# Designing a minibinder against MutT

The target is the DNA mismatch repair protein MutT from Spirochaetota.

Target sequence: MFSGEILYFHTVVPFSEIPDEQIQYSVVAARHQQQWVCVRLKSLSTWCFPGGRREEGETIEENARRELFEETGALEYSLTPLGLYGVDHRQPTPPHQHIRYTWGGFYAAEIHKFGSIPEEFEIAERRLFPEFPLHAARFPQIMPGMMEYLNKQSFPF

Starting binder: MKNLSKKQQKKYKKLQKYFVEHLAEGKDTMNFYIEAGNEKYLKEYIEVFDERTKEFQEEFAAI

A model of the two together, with the target as the first chain:
Amino acid sequence: MFSGEILYFHTVVPFSEIPDEQIQYSVVAARHQQQWVCVRLKSLSTWCFPGGRREEGETIEENARRELFEETGALEYSLTPLGLYGVDHRQPTPPHQHIRYTWGGFYAAEIHKFGSIPEEFEIAERRLFPEFPLHAARFPQIMPGMMEYLNKQSFPF
Amino acid sequence: MKNLSKKQQKKYKKLQKYFVEHLAEGKDTMNFYIEAGNEKYLKEYIEVFDERTKEFQEEFAAI
Repeated sequence: MFSGEILYFHTVVPFSEIPDEQIQYSVVAARHQQQWVCVRLKSLSTWCFPGGRREEGETIEENARRELFEETGALEYSLTPLGLYGVDHRQPTPPHQHIRYTWGGFYAAEIHKFGSIPEEFEIAERRLFPEFPLHAARFPQIMPGMMEYLNKQSFPF
Repeated sequence: MKNLSKKQQKKYKKLQKYFVEHLAEGKDTMNFYIEAGNEKYLKEYIEVFDERTKEFQEEFAAI
């Protein structure tokens, strides 16, 4: 099954390599007590890392911090920039052949203390996983590569 | 069938939007595992998807 192979998780590059205005979302690989902190949207049955689209006027780091709080209720945490993660959009023919890569802010977090998740947001649940639940990943084409990257990293947390 | 309050109508429309998104995700995720030949993840995901579908049915009934 490799006809039309698509590399969904491409690579990680320094923040300086992509113009800031092209960085429109962030993802936070968050941990608590050696477990991944995952979130599930109210509309979905799948899990992802905290994250979301950048709002007008935010830096990408402000985006990551806001999403981490809004989606997990994190109150005390450390945040470490990993860089920009690339997503390779290989499409056989369809409509946006000029869009090959998109880039997101990529952060690691160690969360020490949680508060309540605000009820007005789209998150139904925060949950801890010893291993990321790849069978129920919201982005099943991205998460295996992202987890391979994270598992090779040696972070002090 | 009962007339819904304005508050109930807003809840119904939001729940309906969520349910449509749930169905779309299910289609895309199942197709991905089918195309990848990952029968184990497909089976496990179907169980997760079906449980969430049941939760939606209960939420609709509670409006």

All structures here are computed, and every verdict on binding is a prediction drawn from a modeled interface, not a measurement.

1. Problem: Binder E21 hydrogen-bonds to target S43, E25 to target T46, and Y41 rests against target L134 and H135. How does E21Y/E25I/Y41F fare? Solution: It underperforms the start in silico, with no reliable placement on the target. Losing the carboxylates that accept bonds from those target hydroxyls may be responsible, though no mutation is tested alone.

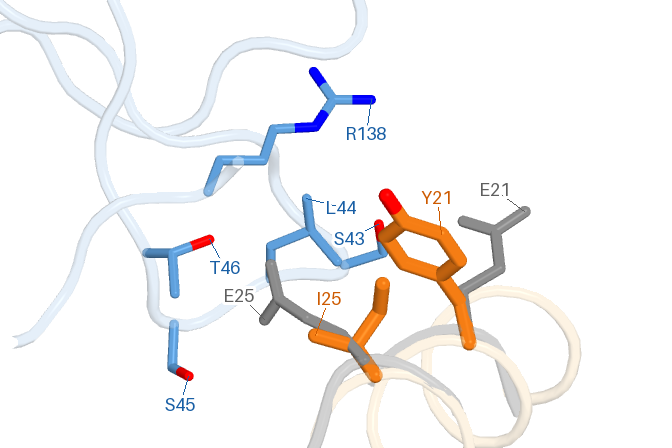
E25I and E21Y overlaid on the earlier pose near target S43, L44 and T46, with old side chains gray, new ones orange and target residues blue. The close-ups each come from a single predicted structure, whose polar contacts are dashed; some don't hold up in repeat predictions, and the text doesn't count them.

2. Problem: Binder E44 contacts target H135, while R52 hydrogen-bonds to the backbone of target K42, near the like-charged R40. What follows from E44M/R52K? Solution: A predicted loss, with the binding position uncertain. Lysine keeps the charge but may not reproduce arginine's hydrogen-bond geometry.

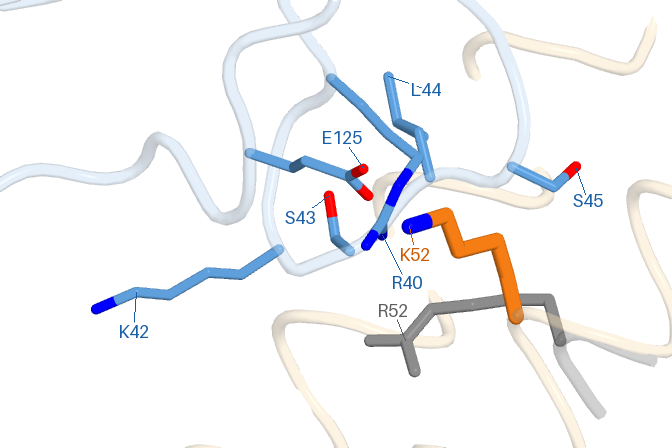
R52K superimposed on the earlier pose, beside target R40, K42 and S45.

3. Problem: Binder Y18 lies against target K42, S43 and E122, hydrogen-bonding to the last. H22 grazes target S43 and S45, and M30 has no steady partner. What does Y18D/H22M/M30Q do? Solution: It underperforms in silico and yields no dependable pose. One possibility is repulsion between the new aspartate and target E122.

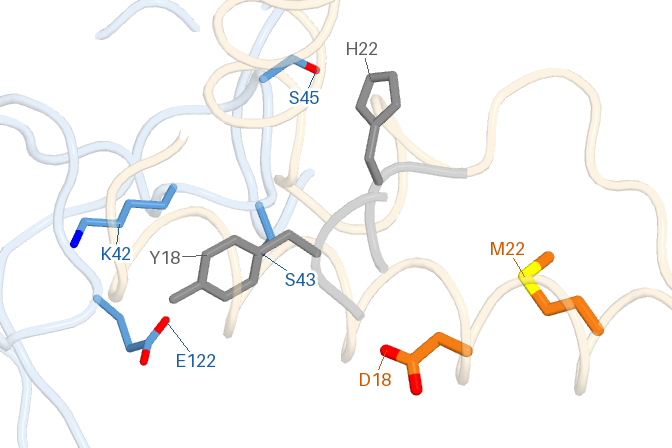
Y18D and H22M on the earlier pose, with target K42, S43, S45 and E122.

4. Problem: Binder Y18 meets target K42, S43 and E122, and F32 covers target P140 and Q141. How does Y18N/F32A compare? Solution: The result is a predicted loss, without a trustworthy complex. Removing both rings and adding nothing elsewhere probably leaves too little buried surface.

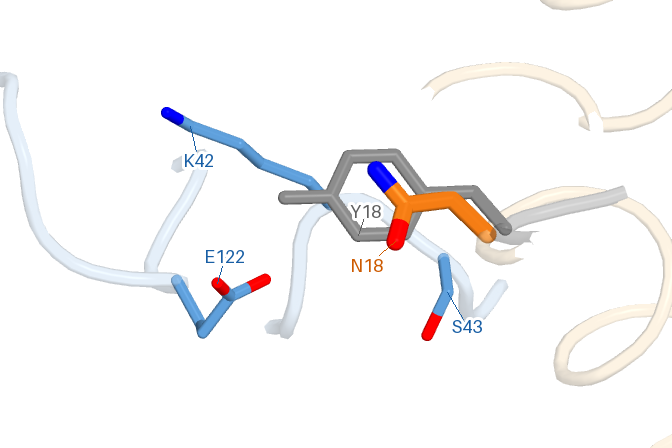
Y18N overlaid on the earlier pose near target K42, S43 and E122.

5. Problem: Binder Y33 hydrogen-bonds to the backbone of target L134 and H135, Y41 leans on the same residues, and R52 bonds to target K42. What comes of Y33S/Y41Q/R52E? Solution: The variant underperforms in silico, and its docking is unresolved. Serine is probably too short to replace Y33, and glutamate, though opposite in charge to target R40, cannot donate arginine's hydrogen bond.

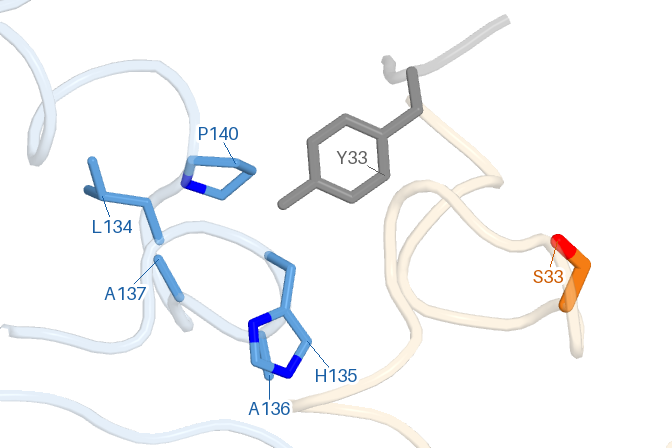
Y33S placed on the earlier pose, by target L134, H135 and P140.

6. Problem: Binder Y18 touches target K42, S43 and E122, whereas D28, also in the first helix, has no steady contact. What happens with Y18N/D28F? Solution: It outperforms the start in silico and becomes the working design. N18 retains only target S43, but F28 spreads across target F2, G4, E5, I6 and P140. Binder E25 adds contacts with target F2 and S45, while the second helix sheds some packing. Covering this partly hydrophobic patch likely outweighs those losses.

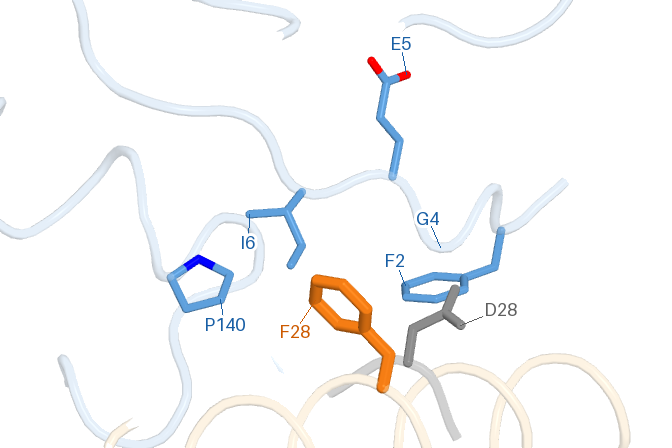
D28F with target F2, G4, E5, I6 and P140.

7. Problem: In the second helix, binder E44 touches target H135, and Y45 hydrogen-bonds to target S45 and contacts A136. What is the effect of E44P/Y45F? Solution: A predicted loss against the working design. P44 still meets target H135, but F45, lacking the hydroxyl, only brushes the surface. The missing bond may matter, as may proline's strain on the helix.

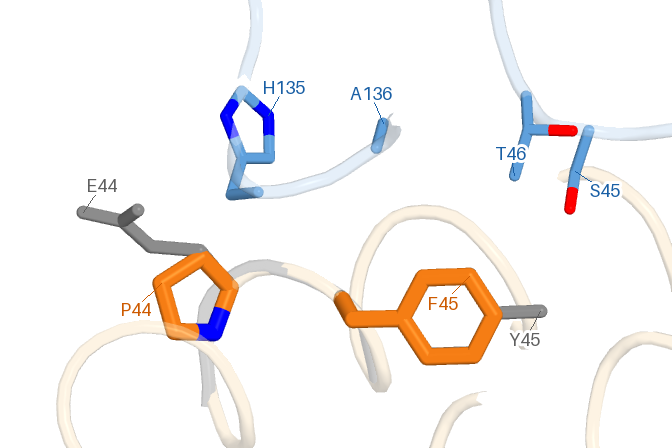
Y45F and E44P near target S45, T46, H135 and A136.

8. Problem: Binder A24 grazes target F2, and E59 has no regular partner. How does A24W/E59M perform? Solution: It underperforms in silico. Neither new side chain settles on the target, and binder E25 and F28 lose their packing on target F2 and I6, respectively. Tryptophan may be too bulky here.

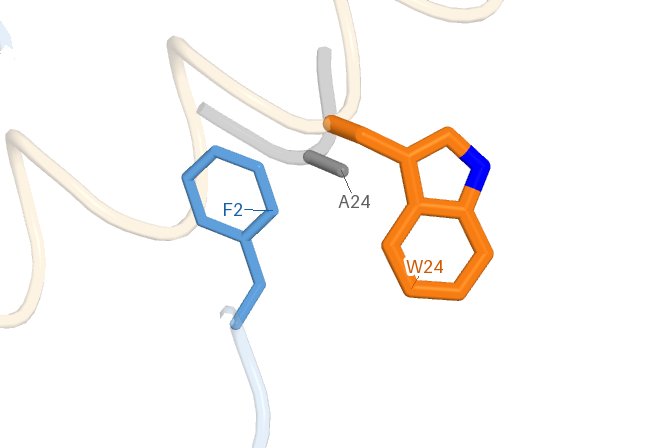
A24W beside target F2.

9. Problem: Binder E21 hydrogen-bonds to target F2 and S43, E25 bonds to target S45 and T46, and F32 sits on target P140 and Q141. What does E21K/E25D/F32A bring? Solution: The model gives a predicted loss. A32 still finds target I6, P140 and Q141, but K21 and D25 merely rest on target S43 and L44. Their vanished hydrogen bonds are the likely cost, despite new ones from binder Y33.

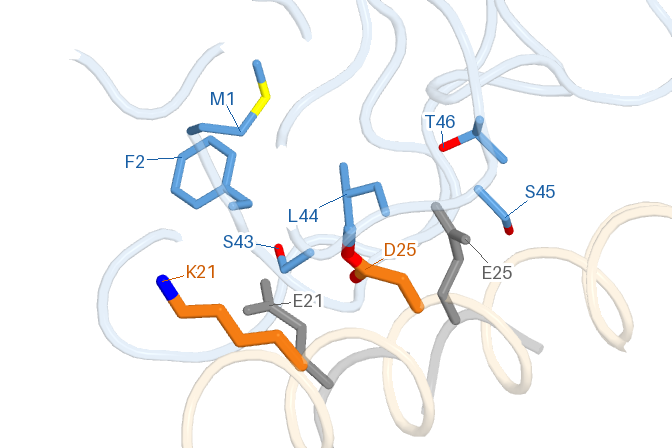
E25D and E21K with target F2, S43, L44, S45 and T46.

10. Problem: Binder E25 touches target F2 and L44 besides bonding to S45 and T46, and F32 contacts target P140 and Q141. Where does E25A/F32Y land? Solution: It underperforms by a wide margin in silico, with no convincing pose. Alanine cannot make the glutamate's bonds, a plausible cause, although tyrosine may also contribute.

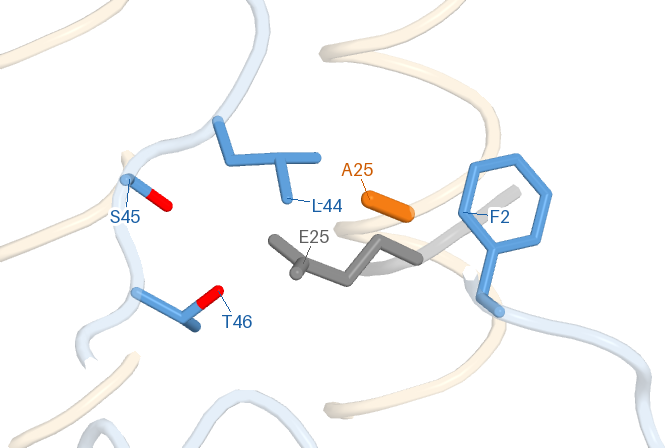
E25A near target F2, L44, S45 and T46.

11. Problem: Binder S5 sits in a loop without steady contact, A24 skims target F2, and F32 meets target P140 and Q141. What about S5T/A24I/F32V? Solution: A predicted gain makes this the working design. T5 stays unengaged, I24 packs against target F2, and V32 adds target I6 to the old partners. Compact, branched side chains seem to fit these nonpolar spots, though their separate shares are unknown.

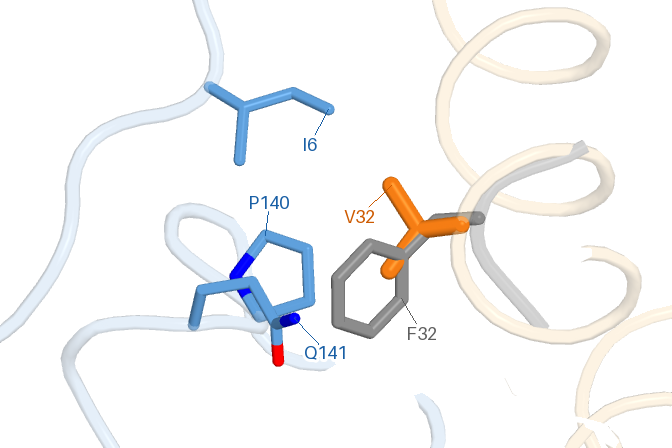
F32V with target I6, P140 and Q141.

12. Problem: Binder E25 bonds to target S45 and T46, and F28 covers target F2, G4, E5, I6 and P140. How does E25D/F28Q do? Solution: The predicted loss is large. D25 bonds to target T46 but no longer S45, and Q28 only skims target G4. A shorter acid and a polar replacement for the ring apparently weaken neighboring anchors together.

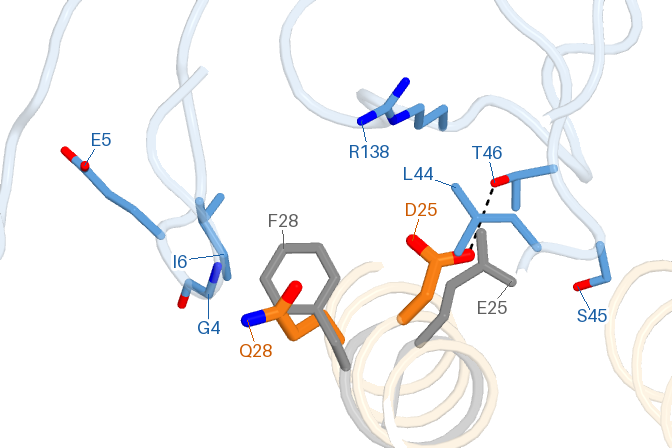
E25D and F28Q among target G4, I6, L44, S45 and T46.

13. Problem: Binder N18 touches target S43, Y41 lies on target L134 and H135, and Y45 bonds to target S45. What results from N18F/Y41W/Y45P? Solution: It heavily underperforms in silico, and no pose is credible. Proline removes the hydroxyl and may distort the second helix, while the larger rings could add crowding.

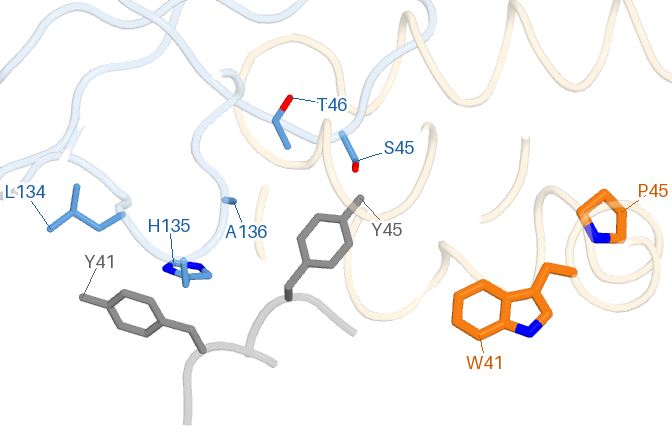
Y41W and Y45P overlaid on the earlier pose near target S45, L134, H135 and A136.

14. Problem: Binder H22 lightly touches target S43 and S45, and T29 just reaches target T46. What does H22M/T29I change? Solution: It outperforms the working design in silico and replaces it. M22 lies along target S43, L44 and S45, with a backbone-to-backbone hydrogen bond to S43. I29 contacts target T46 and P140, the latter now released by binder F28, and binder E55 forms a salt bridge with target R40. Closer nonpolar packing probably helps, and H22M's earlier showing in variant 3 may reflect its companions.

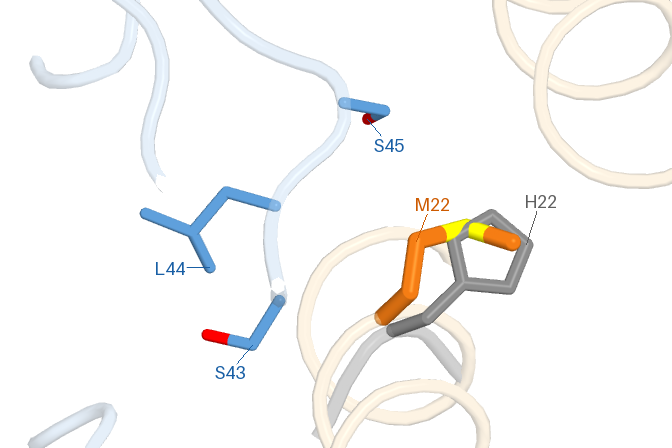
H22M against target S43, L44 and S45.

15. Problem: Binder E25 bonds to target S45 and T46, R52 to the backbone of target K42 and L44, and E55 pairs with target R40. What is expected of E25K/R52K/E55Q? Solution: A steep predicted loss, leaving the complex ill defined. Reversing one charge, neutralizing another and replacing the guanidinium plausibly dismantles this polar network.

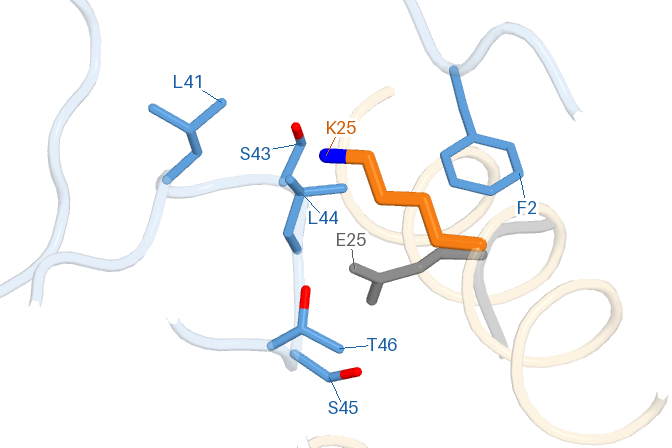
E25K superimposed on the earlier pose, by target F2, L44, S45 and T46.

16. Problem: Binder E25 holds target S45 and T46, and Y41 contacts target L134 and H135. How does E25N/Y41L turn out? Solution: It underperforms sharply in silico, without a secure pose. Asparagine lacks glutamate's reach and charge, and leucine lacks tyrosine's flat ring, so either could be responsible.

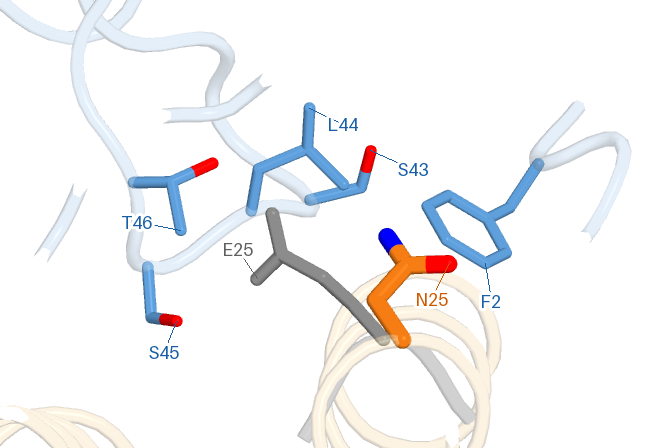
E25N on the earlier pose, with target F2, L44, S45 and T46.

The best design overall is variant 14, which carries S5T/Y18N/H22M/A24I/D28F/T29I/F32V. It far outperforms the start in silico, with a confidently modeled interface.

Final binder: MKNLTKKQQKKYKKLQKNFVEMLIEGKFIMNVYIEAGNEKYLKEYIEVFDERTKEFQEEFAAI

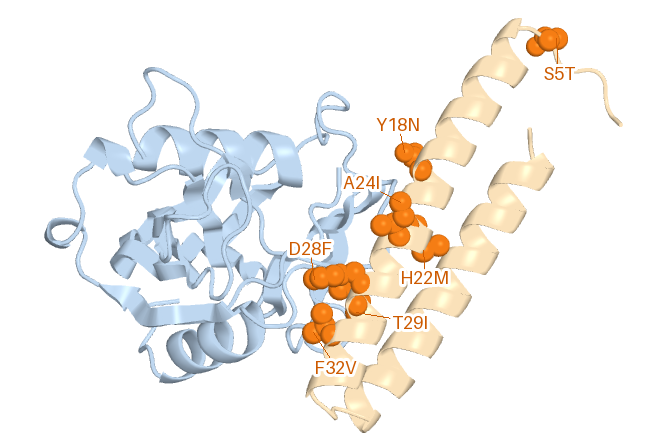
The final complex, with the target pale blue, the binder pale orange and side chains that differ from the start as orange spheres.

The predictions favor hydrophobic coverage from the binder's first helix: an aromatic ring at 28 over target F2 through I6, branched side chains at 24, 29 and 32 near target F2, T46, I6 and P140, and methionine at 22 along target S43 to S45.

They also favor keeping the polar anchors. Binder E25 bonds to target S45 and T46, and every variant replacing it shows a predicted loss. Binder E21 and Y45 engage target serines, R52 bonds to the target backbone, E55 pairs with target R40, and Y33 and Y41 cover target L134 and H135.

The changes to avoid appear to be shortening or neutralizing binder E25, swapping R52 for lysine, making position 28 polar, placing tryptophan at 24 and putting proline in the second helix. Because the mutations always come in groups, each of these preferences remains an inference.